Scientist: Which surface does this antibody Fv cover? Its target is a response regulatory domain-containing protein from Bacteroidales.

The target sequence is: MEAAPNWSGKIILVVEDDKFTSFIIQNFLQKTQATIYSASNGEQAVELALKHQPDVILMDIKMPGISGIEATQRIREYMPNTIIIAQTAFVSETDKANAINAGCNEFITKPLSSEKVLGTIARYL

The starting design is: VH: QVQLVQSGAEVKKPGSSVKVSCKASGYNFTNYYINWVRQAPGQGLEWMGRIYPKDGSTDYNGKFKGRVTITADKSTSTAYMELSSLRSEDTAVYYCARAKRWSKEIEYWGQGTLVTVSS VL: DIVMTQTPLSLPVTPGEPASISCRSSKSVLYLEYINLLYWYLQKPGQSPQLLIYQASKRYSGVPDRFSGSGSGTDFTLKISRVEAEDVGVYYCAQNLETPETFGGGTKVEIK

Computed backbone of the complex, before any changes:
């Protein structure tokens, strides 16, 4: 019954190499009115981030090829202030520190839910 | 404090070689490019090339290809630029400069090394 | 190679007055349709160059807000809203879209 937040005019980039998971995340965001871009790998994530200048990036850390950590480091060299939220299966303090050191603002532990995704993004929008 | 400290001035004869050193400190040497840029007296800046010390990969200005060699020693955090077959027009101040890995913007410069080539 | 052309070559200014420097590239330096890979450096007398503006319009850390960059594609401008004595030196634009990286010929700003 809770109404979706209104993020009209905001741009969100979803980075996820698994098509099913990406579709699920995009469905969580569907009613927010945000413009959603989707990247399926780290190199595409960098390209779309630079091209579209998103307000928020949901970055899957574990991806084949260049990792979400490396993608984050690359994006940060161009975009020091963009909000980057890590998606991770890991909860250790070391993994949290690694994400922060790479330039992530925050992280969401898998499995993802609409409440986690929307609630976390809402702190920054 | 990021510092790039270069070797001292050199006077060279035409046809010889010069090797300029650039000692880096205050950061993780392997994570950033070192660029080499020269400036002839009263002239502008001319990019010569760069090295990424982590893997030793280089990019060169084709103007200097075959005469310039850029190397790095990770154990001493020192980059080197060697210019061979020197000519009088190679008289210049040679700068090393640190740049970011991906955006490649040059942020920090060494103090410069004057190389004078005269017969 | 991308040729960077600066005007004017010399710019005498009165302290407190504005200054404006033009840089034109022979090819667009726009990367991925959004990021201008265009940089401004200042070389003060007897010093090494220092970065002022990156990505056409972003001030580097510690650079006063009287410096501003603008432009896109092939035409760029550096403005100093109120020139101070410490601003004298030679200003260079540069691109790093393609190797070799290239610099403009420089603009000497001096107090008249």
């Amino acid at each position: 019954m809770e109404a979706a937040p209104n993020w009209s005019g905001k741009i969100i980039l979803v980075v996820e190499d698994d098509k099913f998971t990406s579709f699920i995340i995009q469905n969580f965001l569907q009613k927010t009115q945000a413009t959603i871009y989707s990247a399926s790998n780290g190199e595409q994530a960098v390209e779309l981030a630079l091209k579209h200048q998103p307000d928020v990036i949901l970055m899957d850390i574990k991806m084949p090829g260049i990792s979400g950590i490396e993608a984050t480091q690359r994006i940060r060299e161009y975009m020091p202030n963009t909000i980057i939220i890590a998606q991770t299966a890991f909860v250790s303090e070391t993994d949290k520190a690694n994400a922060i050191n790479a330039g992530c603002n925050e992280f969401i532990t898998k499995p993802l839910s609409s409440e986690k995704v929307l609630g976390t993004i809402a702190r920054y929008l | 404090q990021v510092q790039l400290v270069q070797s001292g001035a050199e006077v060279k004869k035409p046809g010889s070689s010069v090797k300029v050193s650039c000692k880096a400190s205050g950061y993780n040497f392997t994570n950033y490019y070192i660029n080499w840029v020269r400036q002839a007296p009263g002239q502008g800046l001319e990019w010569m090339g760069r090295i990424y010390p982590k893997d030793g990969s280089t990019d060169y200005n084709g103007k200097f290809k075959g005469r310039v060699t850029i190397t790095a020693d990770k154990s001493t955090s020192t980059a080197y630029m060697e210019l061979s077959s020197l000519r009088s027009e190679d008289t210049a101040v040679y700068y090393c400069a640190r740049a970011k890995r991906w955006s490649k913007e040059i942020e920090y410069w060494g103090q410069g090394t004057l190389v004078t080539v005269s017969s | 190679d991308i040729v960077m052309t600066q005007t004017p070559l010399s710019l005498p200014v009165t302290p407190g007055e504005p200054a404006s420097i033009s840089c034109r590239s022979s090819k667009s330096v726009l990367y991925l349709e959004y990021i201008n890979l265009l940089y401004w450096y200042l070389q003060k007398p007897g010093q090494s160059p220092q970065l002022l503006i990156y990505q056409a319009s972003k001030r580097y850390s510690g650079v006063p807000d009287r410096f501003s960059g603008s432009g896109s594609g092939t035409d760029f401008t550096l403005k100093i809203s109120r020139v101070e004595a410490e601003d004298v030196g030679v200003y260079y634009c540069a691109q790093n879209l393609e190797t070799p990286e290239t610099f403009g010929g420089g603009t000497k700003v001096e107090i008249k």

Colleague: It covers a helical patch and the adjoining loops. Nothing here is measured: the structures and the effects on binding all come from computation. With each chain numbered sequentially, heavy-chain CDR3 lies against target Arg74, Glu77 and Tyr78. Light-chain CDR1 meets target Leu50, Lys51 and Gln53, while light-chain CDR2 reaches target Tyr78.

Scientist: What happens in the first round, with light-chain Tyr34 to Leu?

Colleague: It is predicted to bind far worse. The tyrosine rests against target Lys51 and Gln53. With leucine, the complex cannot be placed reliably, so its contacts are unknown. Tyrosine stays.

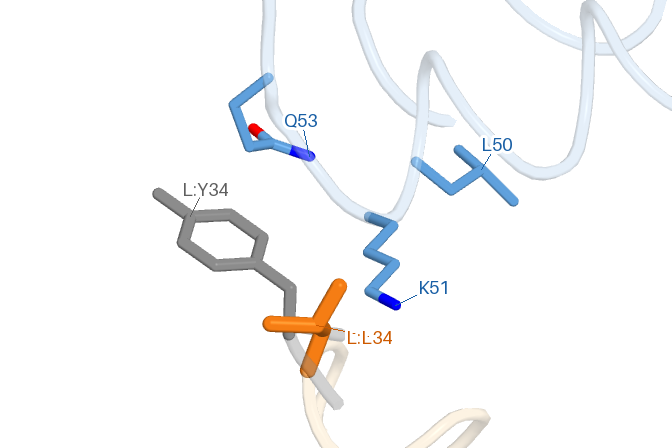
Light-chain Tyr34 to Leu, with the old side chain in gray, the new one in orange, and target Leu50, Lys51 and Gln53 in blue. These views use one predicted model apiece and draw its polar contacts as dashes; the text counts only contacts that most of the models share.

Scientist: What about heavy-chain Lys100 to Arg with light-chain Tyr54 to Trp?

Colleague: Predicted affinity is about the same. The arginine adds a hydrogen bond to the backbone of target Glu77, and the tryptophan, a framework residue, meets target Pro80 more fully. Light-chain Ile35 gains contact with target Tyr78, but light-chain Glu33 loses its salt bridge to target Lys51. These changes may offset each other, and neither mutation is kept.

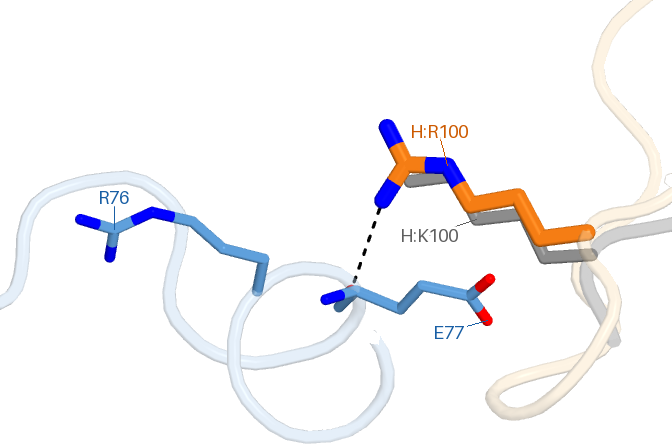
Heavy-chain Lys100 to Arg, beside target Arg76 and Glu77.

Scientist: And light-chain Ile35 to Leu?

Colleague: Predicted binding hardly changes. Leucine settles against target Leu50 and Tyr78, which isoleucine only grazes, but the closer fit brings no evident benefit. The starting design remains the best design so far.

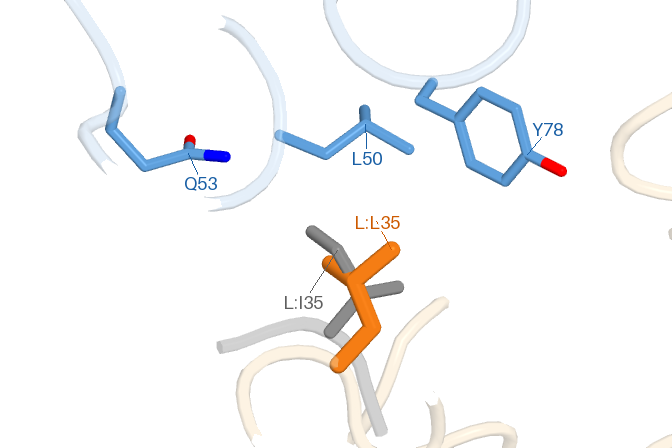
Light-chain Ile35 to Leu, with target Leu50, Gln53 and Tyr78.

Scientist: How does light-chain Glu33 to Gly fare?

Colleague: It is predicted to bind about as well, and is not adopted. The salt bridge to target Lys51 goes, as does the contact between light-chain Leu32 and target Leu50. That charge pair may contribute little, as is common where water competes for the charges.

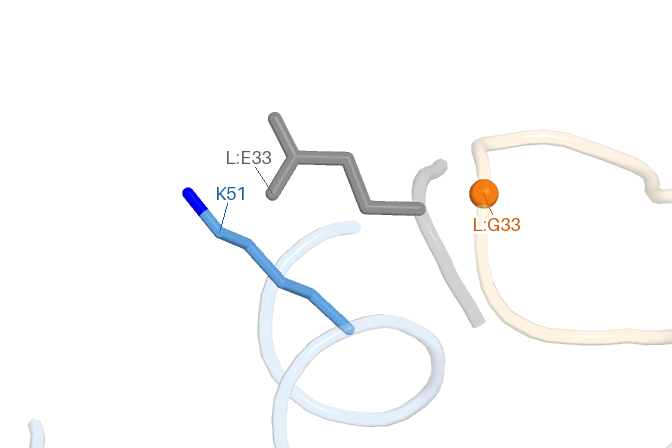
Light-chain Glu33 to Gly, near target Lys51.

Scientist: What does heavy-chain Trp102 to Lys do?

Colleague: It brings a large predicted loss. Tryptophan lies against target Arg74 and Glu77, while its backbone hydrogen-bonds to Glu77 and Tyr78. The lysine variant has no dependable modelled arrangement. A flexible, charged chain probably cannot replace the broad ring, which stays.

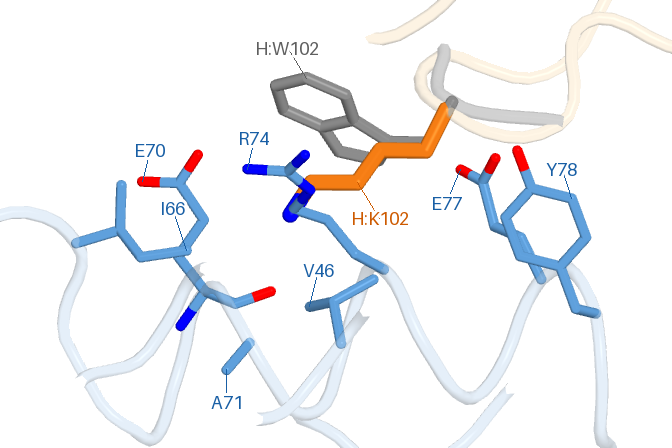
Heavy-chain Trp102 to Lys, overlaid on the earlier design's pose, with target residues including Arg74, Glu77 and Tyr78.

Scientist: Suppose heavy-chain Lys100 to Arg comes with light-chain Tyr34 to Ser?

Colleague: The pair is predicted to improve binding, giving a new best design so far. Arginine hydrogen-bonds to the backbone of target Glu77, and serine to that of target Leu50 while still touching Lys51. Light-chain Leu32 gains contact with target Lys51, and light-chain Ile35 with target Leu50 and Tyr78. The small serine may let the loop sit closer, though this round alone cannot divide the credit.

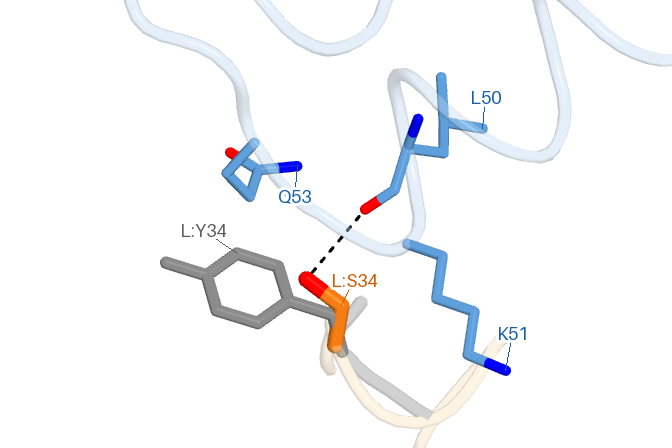
Light-chain Tyr34 to Ser, with target Leu50, Lys51 and Gln53.

Scientist: From there, what about light-chain Gln55 to Tyr?

Colleague: Predicted affinity is lower. Either side chain touches target Tyr78, but with tyrosine, light-chain Lys58 loses its hydrogen bond to that residue's backbone. The ring may disturb the local fit, and glutamine is retained.

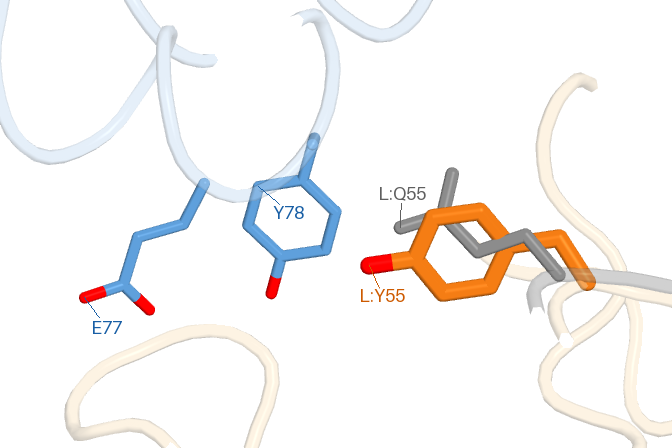
Light-chain Gln55 to Tyr, beside target Glu77 and Tyr78.

Scientist: And light-chain Tyr54 to Trp on its own?

Colleague: It is predicted to stabilize the complex, and is carried forward. Tyrosine only skims target Pro80, whereas the larger ring covers both Tyr78 and Pro80. Light-chain Gln55 also trades its packing against target Tyr78 for a hydrogen bond to that backbone. This design differs from the second round's only by light-chain Ser34, which suggests that the serine matters to the combination.

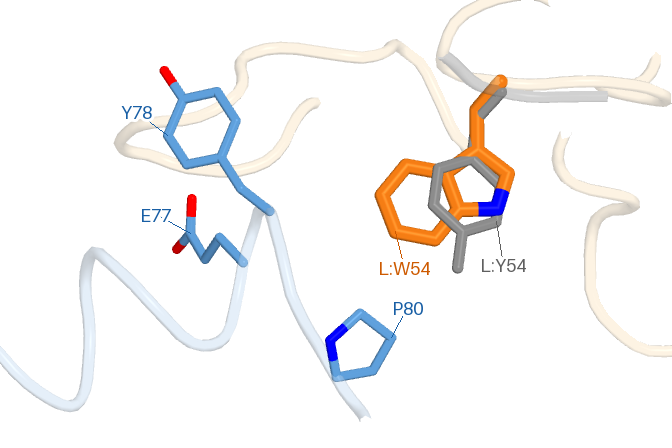
Light-chain Tyr54 to Trp, with target Glu77, Tyr78 and Pro80.

Scientist: What comes of light-chain Leu32 to Ile?

Colleague: Predicted affinity is much lower, so leucine stays. Isoleucine still meets target Leu50 and Lys51 but misses Glu47. Although light-chain Glu33 gains contact with target Lys51, light-chain Ser34 loses its hold on target Leu50 and Lys51, and light-chain Gln55 loses its hydrogen bond. Branching nearer the backbone may shift the whole loop.

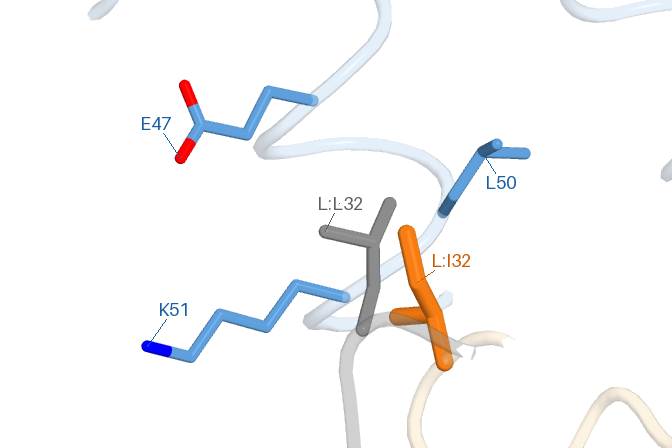
Light-chain Leu32 to Ile, with target Glu47, Leu50 and Lys51.

Scientist: How about heavy-chain Arg101 to Asn plus light-chain Ile35 to Gly?

Colleague: Together they are predicted to impair binding severely, and both are dropped. Beforehand, the arginine's backbone bonds to target Glu77, and the isoleucine sits against target Leu50 and Tyr78. Afterwards, no trustworthy pose emerges. Losing hydrophobic bulk is a plausible cause, but either mutation could be responsible.

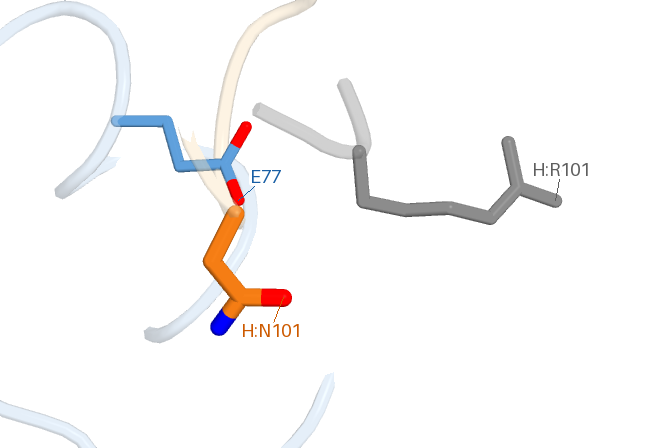
Heavy-chain Arg101 to Asn, overlaid on the earlier design's pose, near target Glu77.

Scientist: What does light-chain Ile35 to Leu do in this background?

Colleague: It leaves predicted affinity essentially unchanged. Both isomers contact target Leu50 and Tyr78, although with leucine, light-chain Tyr31 loses its contact with target Tyr78. Either hydrophobic shape seems acceptable, and isoleucine remains.

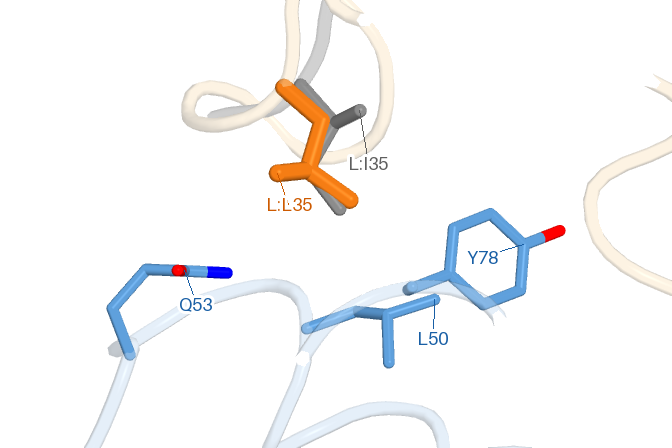
Light-chain Ile35 to Leu, beside target Leu50, Gln53 and Tyr78.

Scientist: And light-chain Tyr31 to Leu with light-chain Trp54 to Phe?

Colleague: That variant is predicted to bind worse and is set aside. Leucine only brushes target Tyr78, where tyrosine makes fuller contact, and phenylalanine loses the tryptophan's hold on target Tyr78 and Pro80. Light-chain Ser34 gains a hydrogen bond to the backbone of target Lys51, apparently too little to compensate. The two mutations' effects cannot be separated.

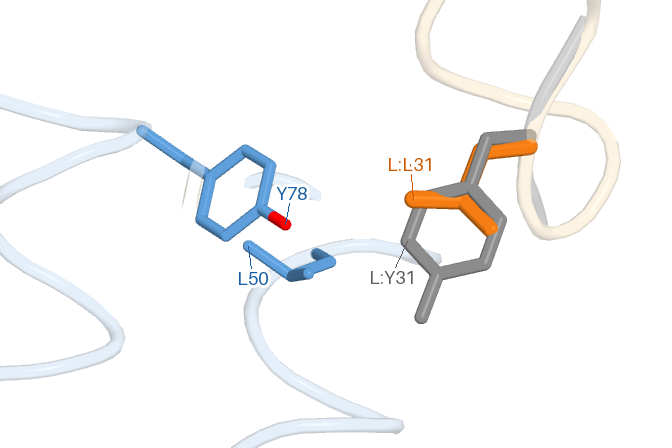
Light-chain Tyr31 to Leu, with target Leu50 and Tyr78.

Scientist: What about light-chain Ser34 to Phe?

Colleague: It is predicted to destabilize the complex greatly. The ring touches target Lys51 and Gln53 but cannot make serine's hydrogen bond to the Leu50 backbone. Light-chain Leu32 also loses contact with target Lys51, and light-chain Gln55 its bond to target Tyr78. Serine stays, and with the earlier leucine result, this suggests that bulk without a hydroxyl fits poorly here.

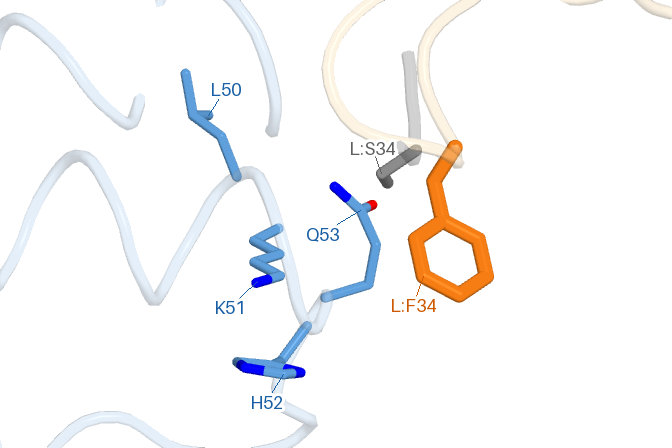
Light-chain Ser34 to Phe, with target Leu50, Lys51, His52 and Gln53.

Scientist: How does heavy-chain Arg101 to Leu turn out?

Colleague: It is a predicted loss, so arginine is kept. Both residues make the same backbone hydrogen bond to target Glu77, and the contacts do not explain the difference.

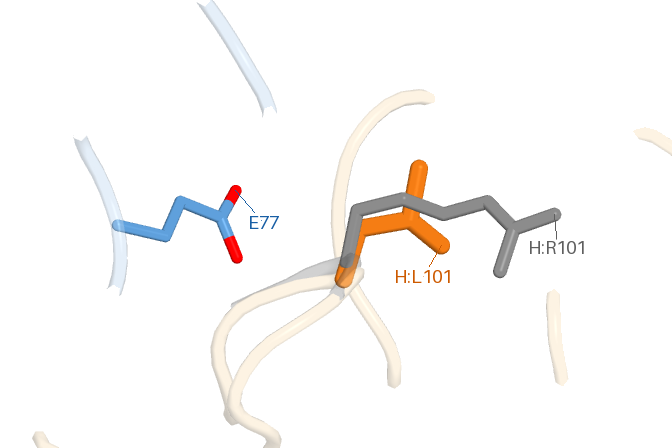
Heavy-chain Arg101 to Leu, near target Glu77.

Scientist: And light-chain Glu33 to Asp?

Colleague: Predicted binding holds level, and glutamate stays. In this design, either acid makes only glancing contact with target Lys51. As with glycine earlier, the position appears tolerant.

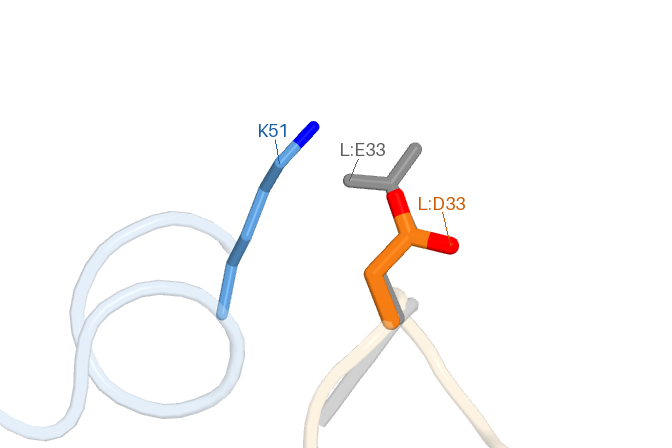
Light-chain Glu33 to Asp, near target Lys51.

Scientist: What happens with heavy-chain Glu105 to Leu?

Colleague: It is predicted to bind better and becomes the best design so far. Glutamate scarcely reaches target Glu77, and leucine has no persistent target contact. Elsewhere, light-chain Ser34 gains a hydrogen bond to the backbone of target Lys51. Removing a negative charge near target Glu77 may ease repulsion, but that is an inference.

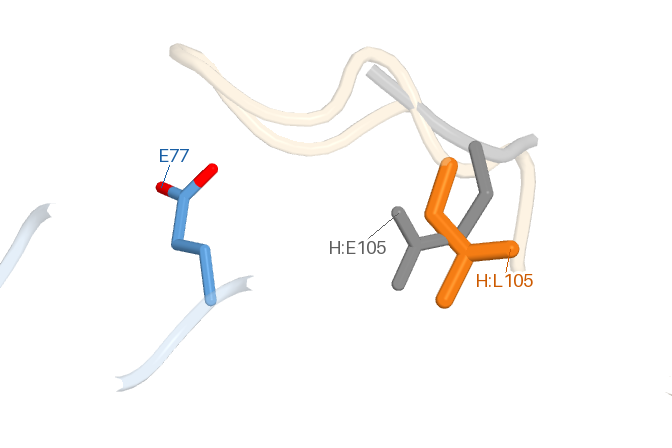
Heavy-chain Glu105 to Leu, near target Glu77.

Scientist: And light-chain Trp54 to Glu?

Colleague: That mutation is predicted to impair binding and is not kept. The contacts with target Tyr78 and Pro80 vanish, and glutamate finds no lasting replacement. Since phenylalanine and tyrosine also make little contact here, tryptophan's reach probably matters.

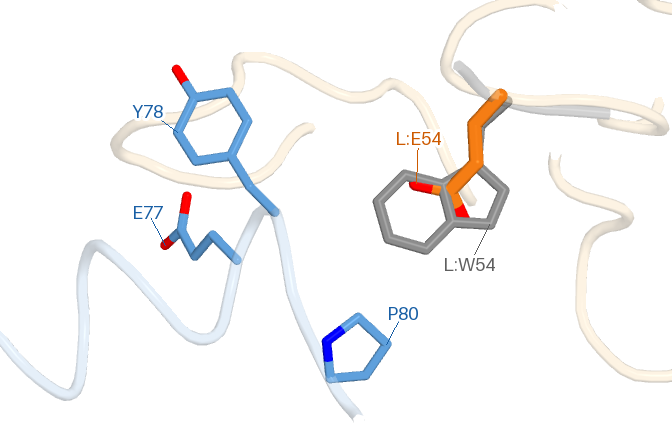
Light-chain Trp54 to Glu, with target Glu77, Tyr78 and Pro80.

Scientist: Which design is best overall?

Colleague: The one combining heavy-chain Lys100 to Arg and Glu105 to Leu with light-chain Tyr34 to Ser and Tyr54 to Trp. It is predicted to bind far better than the start, with a confidently modelled interface.

Its sequence is: VH: QVQLVQSGAEVKKPGSSVKVSCKASGYNFTNYYINWVRQAPGQGLEWMGRIYPKDGSTDYNGKFKGRVTITADKSTSTAYMELSSLRSEDTAVYYCARARRWSKLIEYWGQGTLVTVSS VL: DIVMTQTPLSLPVTPGEPASISCRSSKSVLYLESINLLYWYLQKPGQSPQLLIWQASKRYSGVPDRFSGSGSGTDFTLKISRVEAEDVGVYYCAQNLETPETFGGGTKVEIK

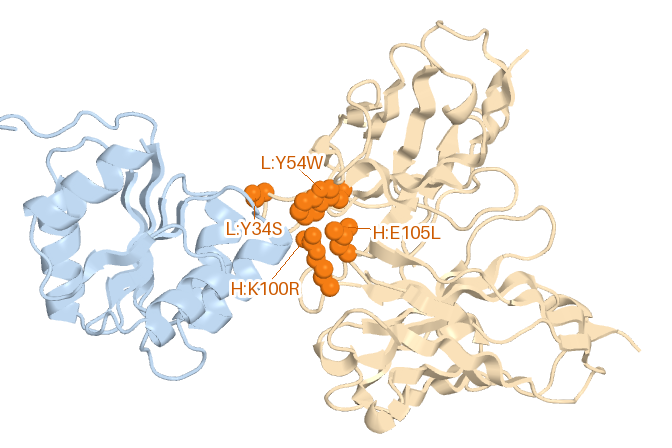
The whole final complex, with the target in pale blue, the binder in pale orange, and side chains that differ from the start as orange spheres.

Scientist: So what does this target want from a binder?

Colleague: The predictions favor hydrogen bonds to the target backbone at Leu50, Lys51, Glu77 and Tyr78, surrounded by well-fitted hydrophobic groups. On the heavy chain, they favor the broad ring of Trp102 against target Arg74 and Glu77, arginine at 101, and leucine over glutamate at 105. Heavy-chain Arg100 and Ser103 also bond to target Glu77, though neither is tested alone.

On the light chain, they favor leucine at 32, a small hydrogen-bonding serine at 34, isoleucine or leucine at 35, and tryptophan at 54 spanning target Tyr78 and Pro80. Light-chain Gln55 and Lys58 supply polar groups for the target's Tyr78 backbone, while the salt bridge from light-chain Glu33 looks dispensable. The changes to avoid, by these predictions, are lysine at heavy-chain 102, leucine at heavy-chain 101 and, on the light chain, isoleucine at 32, nonpolar bulk at 34, an acid at 54 or tyrosine at 55.